Interviewer: What chemical problem does this site pose for a binder?

Designer: The target is a polyketide cyclase from Mycobacteriaceae, possibly one domain of it. The site mixes acidic side chains with aromatic and aliphatic ones across helices and loops, so a binder must cover greasy surface without stranding charges away from water. All structures and binding outcomes here are computer predictions, not measurements.

Interviewer: The target sequence is: MAESTTAQDTLRGEILNAALYDWVPMVEVNQIVTLQELAATDAERFGLVTTVIRALLDDGLVGVGDLPGDGNQTPDWGLSVDAVIARIHDEYVVHHGEPIEWEFRIWIGLTAKGRVVAEQLAAQAKTEGA

The starting 71-residue minibinder, our first parent sequence, is: SRRYEERLARLQAVLEGMDVEERVERSRGDPEKQRAAGYALLAQAAIARGDEVPAPVVDKALRRLEREARQ

In silico complex, binder last:
């Protein structure tokens, strides 16, 4: 199955839901794809993950960066979207076989806008019985 | 910190009393249970490797596992 709109929507929603609880490490993103069987090959997995994270960044819903220190901060490398995706590609895709290089090195958190969207999706899921 | 260590110890105790692989299999078709089982699997693997489990992972795992236990 190609990285369909359904798989993208599923991963997007799962990342946003997970981020409501606390910052999301890349290992958690990778696990969602595996457990929900969203990709049949590594190539499909890598394309799906990078496409969804790019879309979340483009929409202003998340920040991506190192694990924040104290406080209620959002992860943020302070890079352009293209530069964030390039770094994720290098660490997550190119070094996929070396999990320690990416599992807990890449973190995703909600922006203020992202929290509103994530809460709306969570509320819709409860109302629709999904 | 002391809070982190207490929560990590609690998570380890919960995982020691659990067949995580069976829980993952039994969670199929139930998204909330699957998420909880997924965190248990993730935490168990990191602990088994001797890796430091980041506080957000510990907190998410406990929150989801404790929520499921109350149901």
């Amino acid at each position: 199955m190609a990285e369909s709109t359904t798989a993208q929507d599923t991963l997007r929603g799962e990342i946003l839901n997970a981020a409501l609880y606390d910052w999301v490490p890349m290992v958690e993103v990778n696990q969602i794809v595996t457990l929900q069987e969203l990709a049949a090959t590594d190539a499909e997995r890598f394309g799906l993950v990078t496409t969804v994270i790019r879309a979340l960044l483009d929409d202003g819903l998340v920040g991506v960066g190192d694990l924040p220190g104290d406080g209620n901060q959002t992860p943020d490398w302070g890079l352009s979207v293209d530069a964030v995706i390039a770094r994720i590609h290098d660490e997550y895709v190119v070094h996929h076989g070396e999990p320690i290089e990416w599992e807990f090195r890449i973190w995703i958190g909600l922006t203020a806008k992202g929290r509103v969207v994530a809460e709306q999706l969570a509320a819709q899921a409860k109302t629709e019985g999904a | 910190s002391r809070r982190y260590e207490e929560r990590l110890a609690r998570l380890q105790a919960v995982l020691e009393g659990m067949d995580v692989e069976e829980r993952v299999e039994r969670s199929r078709g139930d998204p909330e249970k699957q998420r909880a089982a997924g965190y248990a699997l993730l935490a168990q693997a990191a602990i088994a490797r001797g890796d430091e489990v980041p506080a957000p992972v510990v907190d998410k795992a406990l929150r989801r596992l404790e929520r499921e236990a109350r149901q």

The opening round is R63V, replacing a helix 4 arginine that only grazes target Y21. Gain, loss, or wash?

Designer: A predicted loss, so the parent sequence stays. The variant has no reliable placement on the target, which so faint a contact doesn't explain.

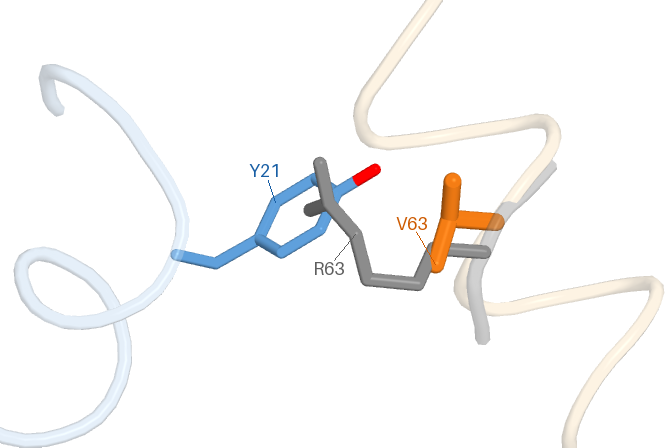
R63V beside target Y21, with the old side chain gray, the new one orange and target residues blue. Here and below, any dashes link polar atoms that lie close in one sampled model; the text follows the consensus of the predictions, so the two can differ.

Interviewer: In helix 4, binder K60 hydrogen-bonds to the backbone of target A18, D22 and W23, rests against Y21 and D22, and forms a salt bridge with E28. Binder R64 also leans on Y21. Does K60L+R64I gain or lose affinity?

Designer: It loses a great deal of predicted affinity, and no convincing complex forms. Hydrocarbon side chains cannot replace lysine's polar bonds, a likely cause, though the two changes can't be separated.

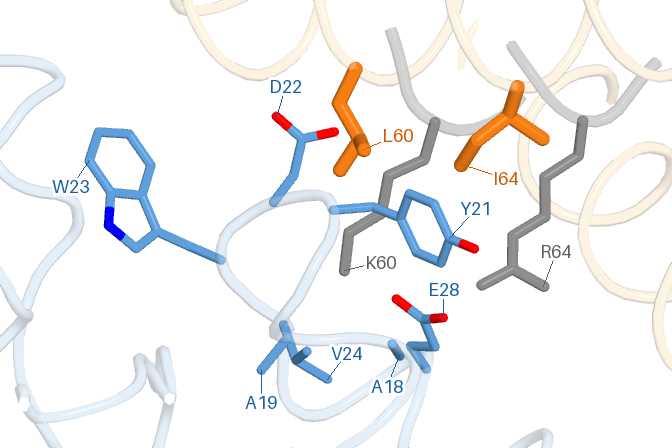
K60L+R64I with target A18, Y21, D22, W23 and E28.

Interviewer: Binder L41, in helix 3, just brushes target Q31. Does L41F improve binding, or is it a liability?

Designer: It's a predicted liability, and the docking becomes uncertain. The ring may be too bulky, but the contacts offer no clear reason.

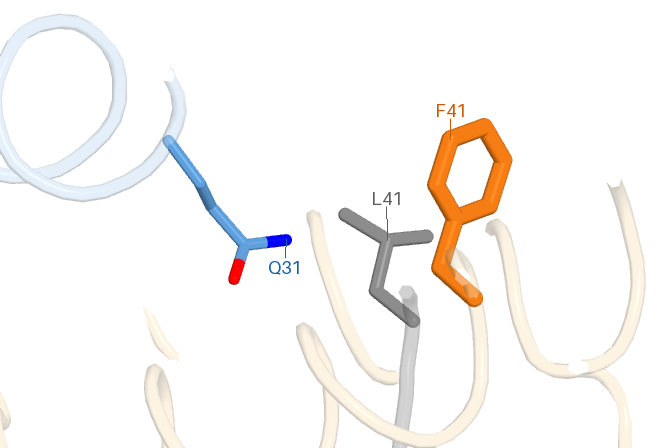
L41F near target Q31.

Interviewer: Binder Q34, also in helix 3, lies against target L35 and hydrogen-bonds to its backbone. Quick check on Q34L: gain, loss, or wash?

Designer: A predicted gain, and Q34L enters the parent sequence. The leucine still meets target L35, while binder loop residue R28 now bonds to that backbone. Leucine probably makes the better hydrophobic partner, with the arginine covering the polar need.

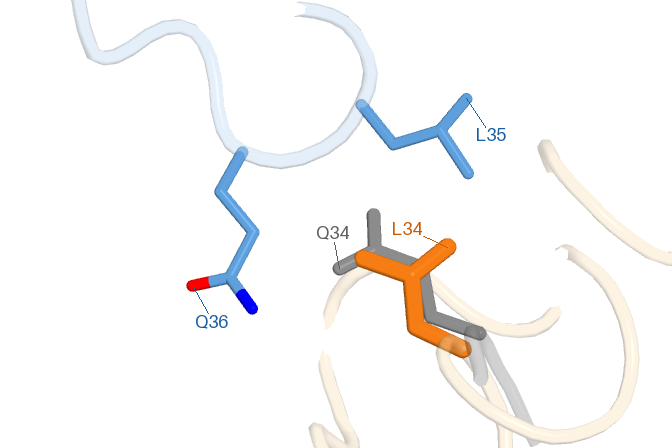
Q34L with target L35 and Q36.

Interviewer: Further along helix 3, binder L42 presses against target V27, E28 and Q31. Explain whether L42A gains or loses affinity against the new parent sequence.

Designer: It gains a lot of predicted affinity and is carried forward. Alanine still touches target V27 and Q31. Binder R35 now lies against target N17 and I32, and binder Y39 reaches target P25 while giving up its hydrogen bond to E28. Binder P54 and P56 leave target W107 and W23, respectively. A smaller side chain plausibly lets the helix settle into a better fit.

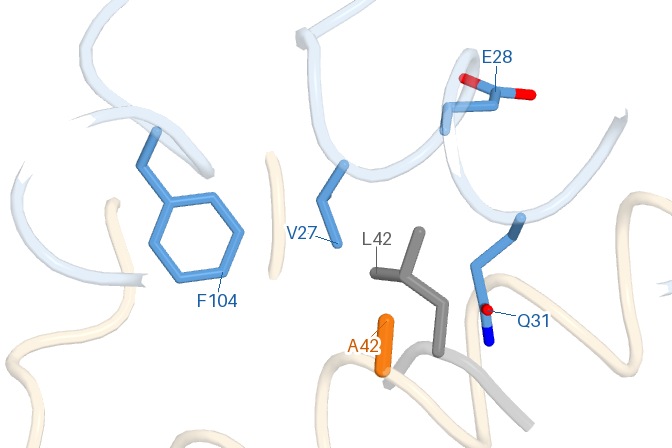
L42A among target V27, E28, Q31 and F104.

Interviewer: Binder L34 touches target L35, while binder R49, in the same helix, contacts target P99 and pairs with E103. Is L34V+R49K an improvement or a liability?

Designer: A serious liability, by prediction. The binder docks differently, with V34 against target V27 and F104, and K49 holding no lasting contact. Shortening both side chains may release the helix, but neither change can be blamed alone.

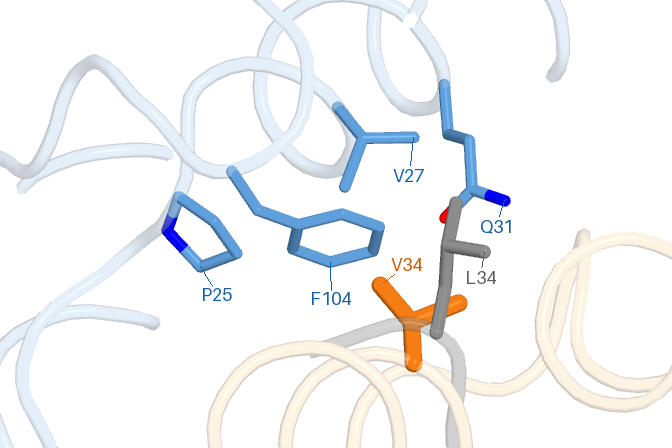
L34V, with the old binder laid onto the new pose, near target P25, V27, Q31 and F104.

Interviewer: Binder A42 sits against target V27 and Q31. Gain, loss, or wash for A42R?

Designer: A large predicted loss. The binder shifts to another pose, where the arginine pairs with target D66 and touches L67. Since alanine also beats leucine, the original spot probably has little room.

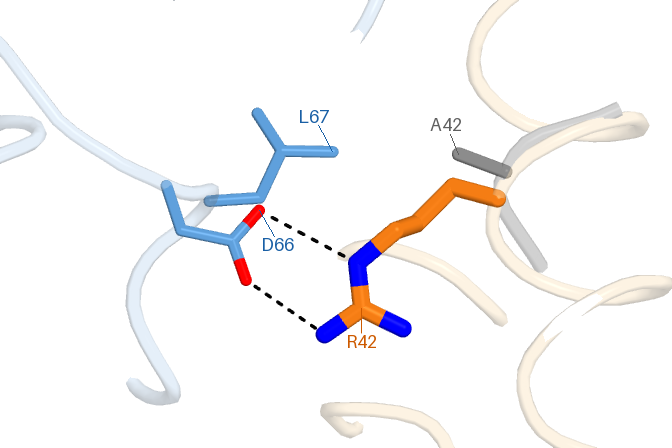
A42R, with the old binder laid onto the new pose, near target D66 and L67.

Interviewer: Binder V24, in helix 2, touches target L35. Does affinity rise or fall with V24L?

Designer: Predicted affinity falls sharply. Leucine keeps that contact, but binder R28 and G38 lose their hydrogen bonds to target L35 and Q31, and binder R35 no longer lies against target N17. The longer side chain may wedge the surfaces apart.

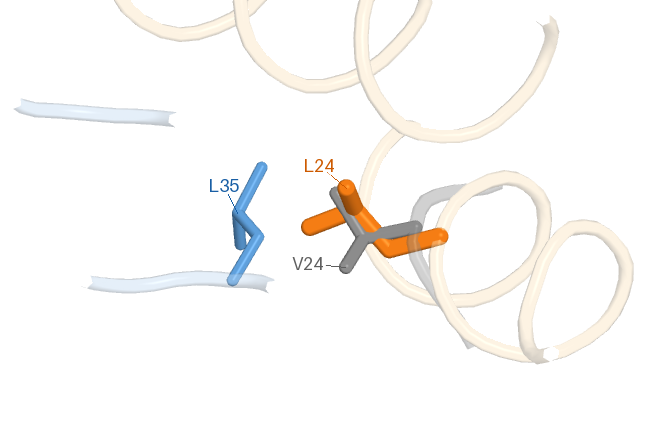
V24L beside target L35.

Interviewer: In the current parent sequence, binder R63 forms a salt bridge with target D22. Does R63V help or hurt in this setting?

Designer: It hurts predicted binding badly. Valine finds no stable partner, binder A46 leaves target F104, and binder K60 loses its bond to the target W23 backbone, although binder R35 picks up target A18. Losing the charge pair probably loosens this side of the interface.

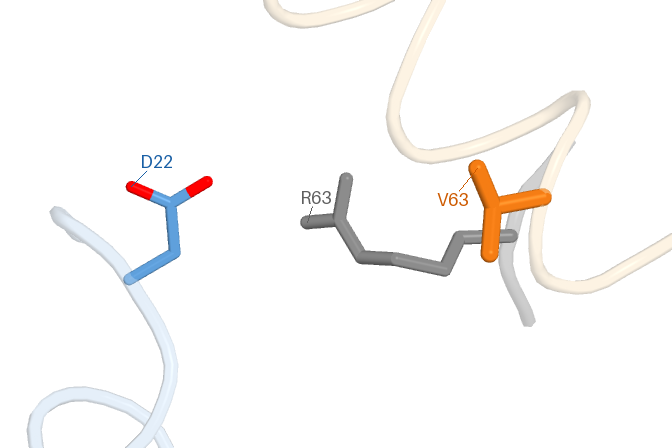
R63V beside target D22.

Interviewer: Binder R35, in helix 3, pairs with target E14, hydrogen-bonds to N17, and lies along N17 and I32. Quick check on R35K: gain, loss, or wash?

Designer: A heavy predicted loss. Lysine merely skims target A18, Y21 and E28. Binder Y39 comes off target E28, and binder A46 and V53 off target F104, though binder R28 gains packing against target L35. Charge alone seems insufficient without arginine's reach and its flat, hydrogen-bonding guanidinium group.

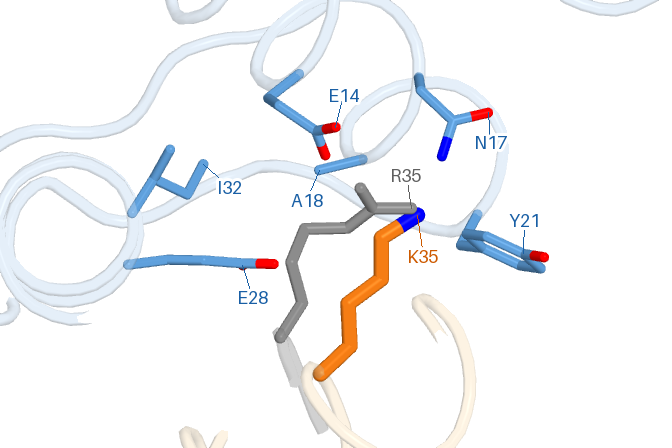
R35K with target E14, N17, A18, Y21, E28 and I32.

Interviewer: Binder L34 rests on target L35, and binder K60 touches target D22, bonds to the W23 backbone and pairs with E28. Does L34I+K60Y gain or lose affinity?

Designer: It loses much of its predicted affinity and has no dependable pose. Tyrosine cannot supply lysine's charge, which fits the earlier result with leucine there, but isoleucine's branching could also matter.

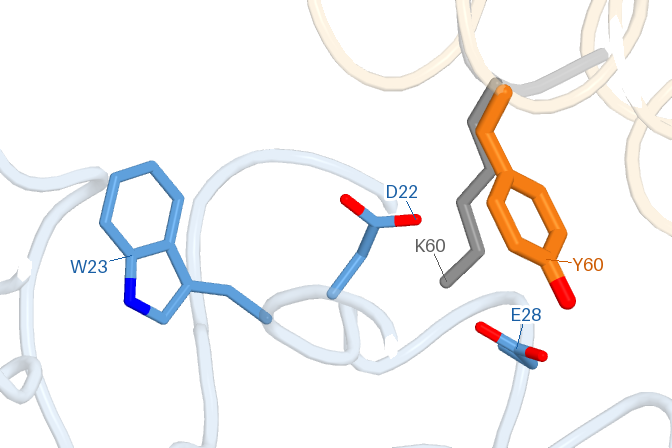
K60Y, with the variant laid onto the earlier design's pose, near target D22, W23 and E28.

Interviewer: Binder K33, in helix 3, has no persistent target contact, and binder P56, in helix 4, touches target L67. Does K33R+P56A improve binding, or is it a liability?

Designer: It improves predicted binding, and both changes join the parent sequence. R33 also lacks a steady partner and A56 still touches target L67, so the contacts don't explain it. Replacing proline may relax the helix, but neither change is tested alone.

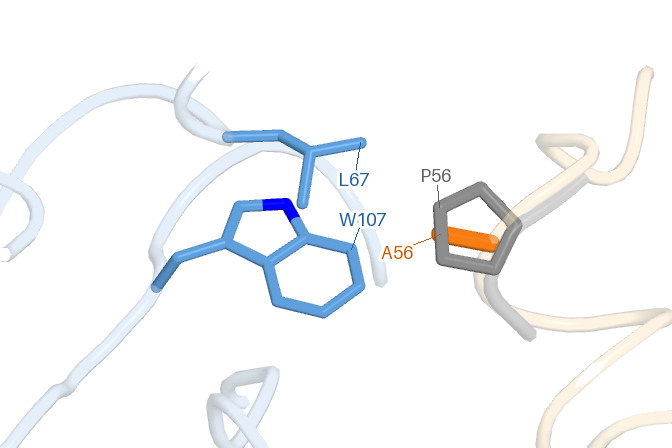
P56A with target L67 and W107.

Interviewer: Binder E6, in helix 1, has no regular contact with the target, while binder loop residue V53 rests on target F104. Is E6R+V53I a gain, a loss, or a wash?

Designer: A predicted loss. R6 remains unengaged and I53 keeps target F104. Binder R35 gains target A18, but binder G38 loses its bond to target Q31. Extra bulk might nudge the binder, though the charge reversal could contribute too.

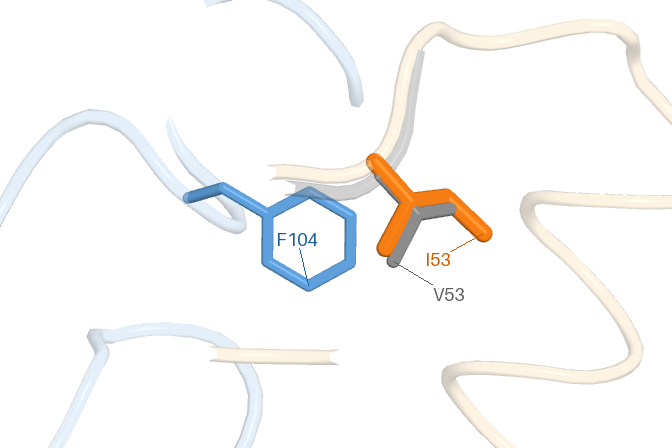
V53I beside target F104.

Interviewer: Binder G38, in helix 3, hydrogen-bonds through its backbone to target Q31. Explain whether G38L gains or loses affinity.

Designer: Predicted affinity drops steeply, and no credible binding pose emerges. Glycine probably permits a close approach that leucine's side chain blocks.

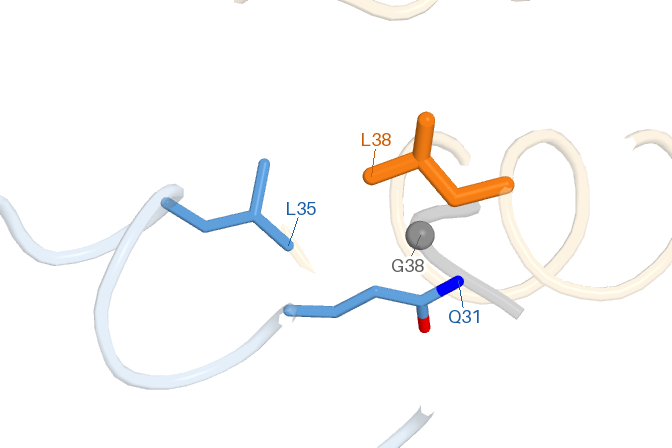
G38L with target Q31 and L35.

Interviewer: R63H changes the binder arginine paired with target D22. Improvement or liability?

Designer: A major predicted liability. Histidine makes no sustained contact, and binder A56 leaves target L67. Being shorter and mostly uncharged, histidine presumably cannot hold the aspartate any more than valine can.

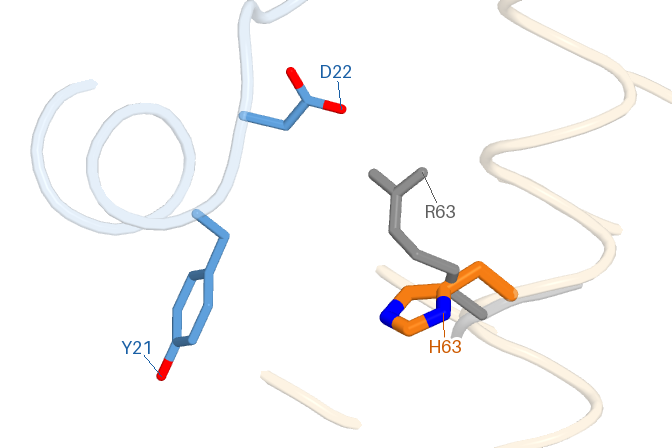
R63H near target Y21 and D22.

Interviewer: R35A trims the binder side chain that engages target E14, N17 and I32. Gain, loss, or wash?

Designer: A large predicted loss, with no trustworthy placement. A methyl group offers neither charge nor hydrogen bonds. Together with the lysine result, this suggests that arginine itself anchors the helix.

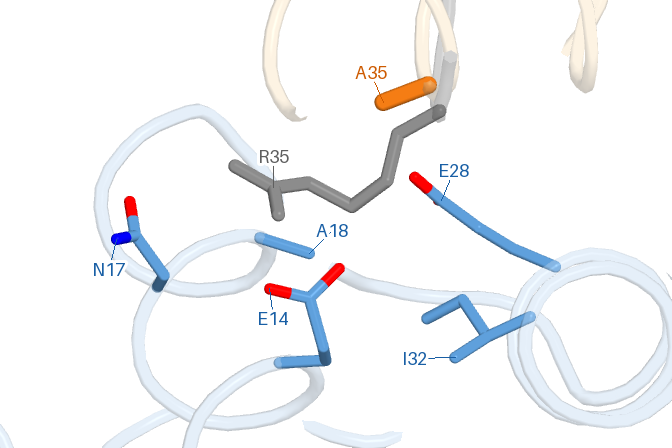
R35A, with the variant laid onto the earlier design's pose, near target E14, N17, A18, E28 and I32.

Interviewer: Which design comes out best overall?

Designer: The one carrying K33R+Q34L+L42A+P56A. It is predicted to bind far better than the start, with a confidently modelled interface.

Its sequence is: SRRYEERLARLQAVLEGMDVEERVERSRGDPERLRAAGYALAAQAAIARGDEVPAAVVDKALRRLEREARQ

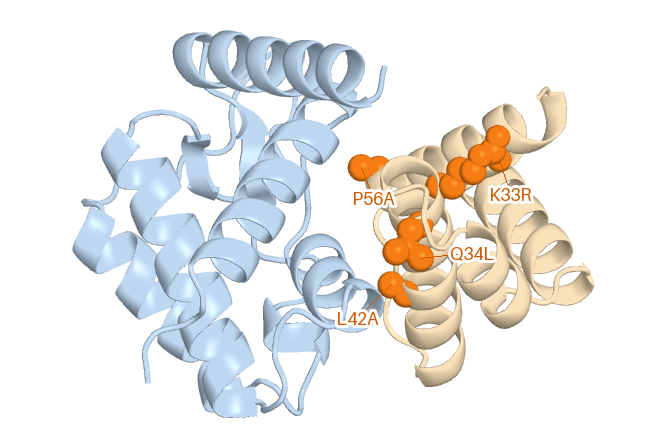
The whole final complex, with the target pale blue, the binder pale orange and the side chains that differ from the start as orange spheres.

Interviewer: So what does this target want from a binder?

Designer: The predictions favor long, positive side chains facing its acids. Binder R35 meets target E14 and N17, and binder R63 meets target D22, with single changes supporting arginine at both. Binder K60 and R64 pair with target E28, and binder R49 with target E103, though the evidence for keeping them comes only from combined changes.

Where helix 3 passes target V27 and Q31, they favor very small residues, namely glycine at binder position 38 and alanine at 42. Hydrophobic contacts flank that close approach: binder V24 and L34 cover target L35, while binder A46, V53, P54 and V57 gather around target F104.

They disfavor added bulk at binder positions 24, 38, 41 and 42, and removing the positive charges that face the target. Even conservative swaps deserve caution, since lysine at 35 and leucine at 24 each carry a large predicted cost.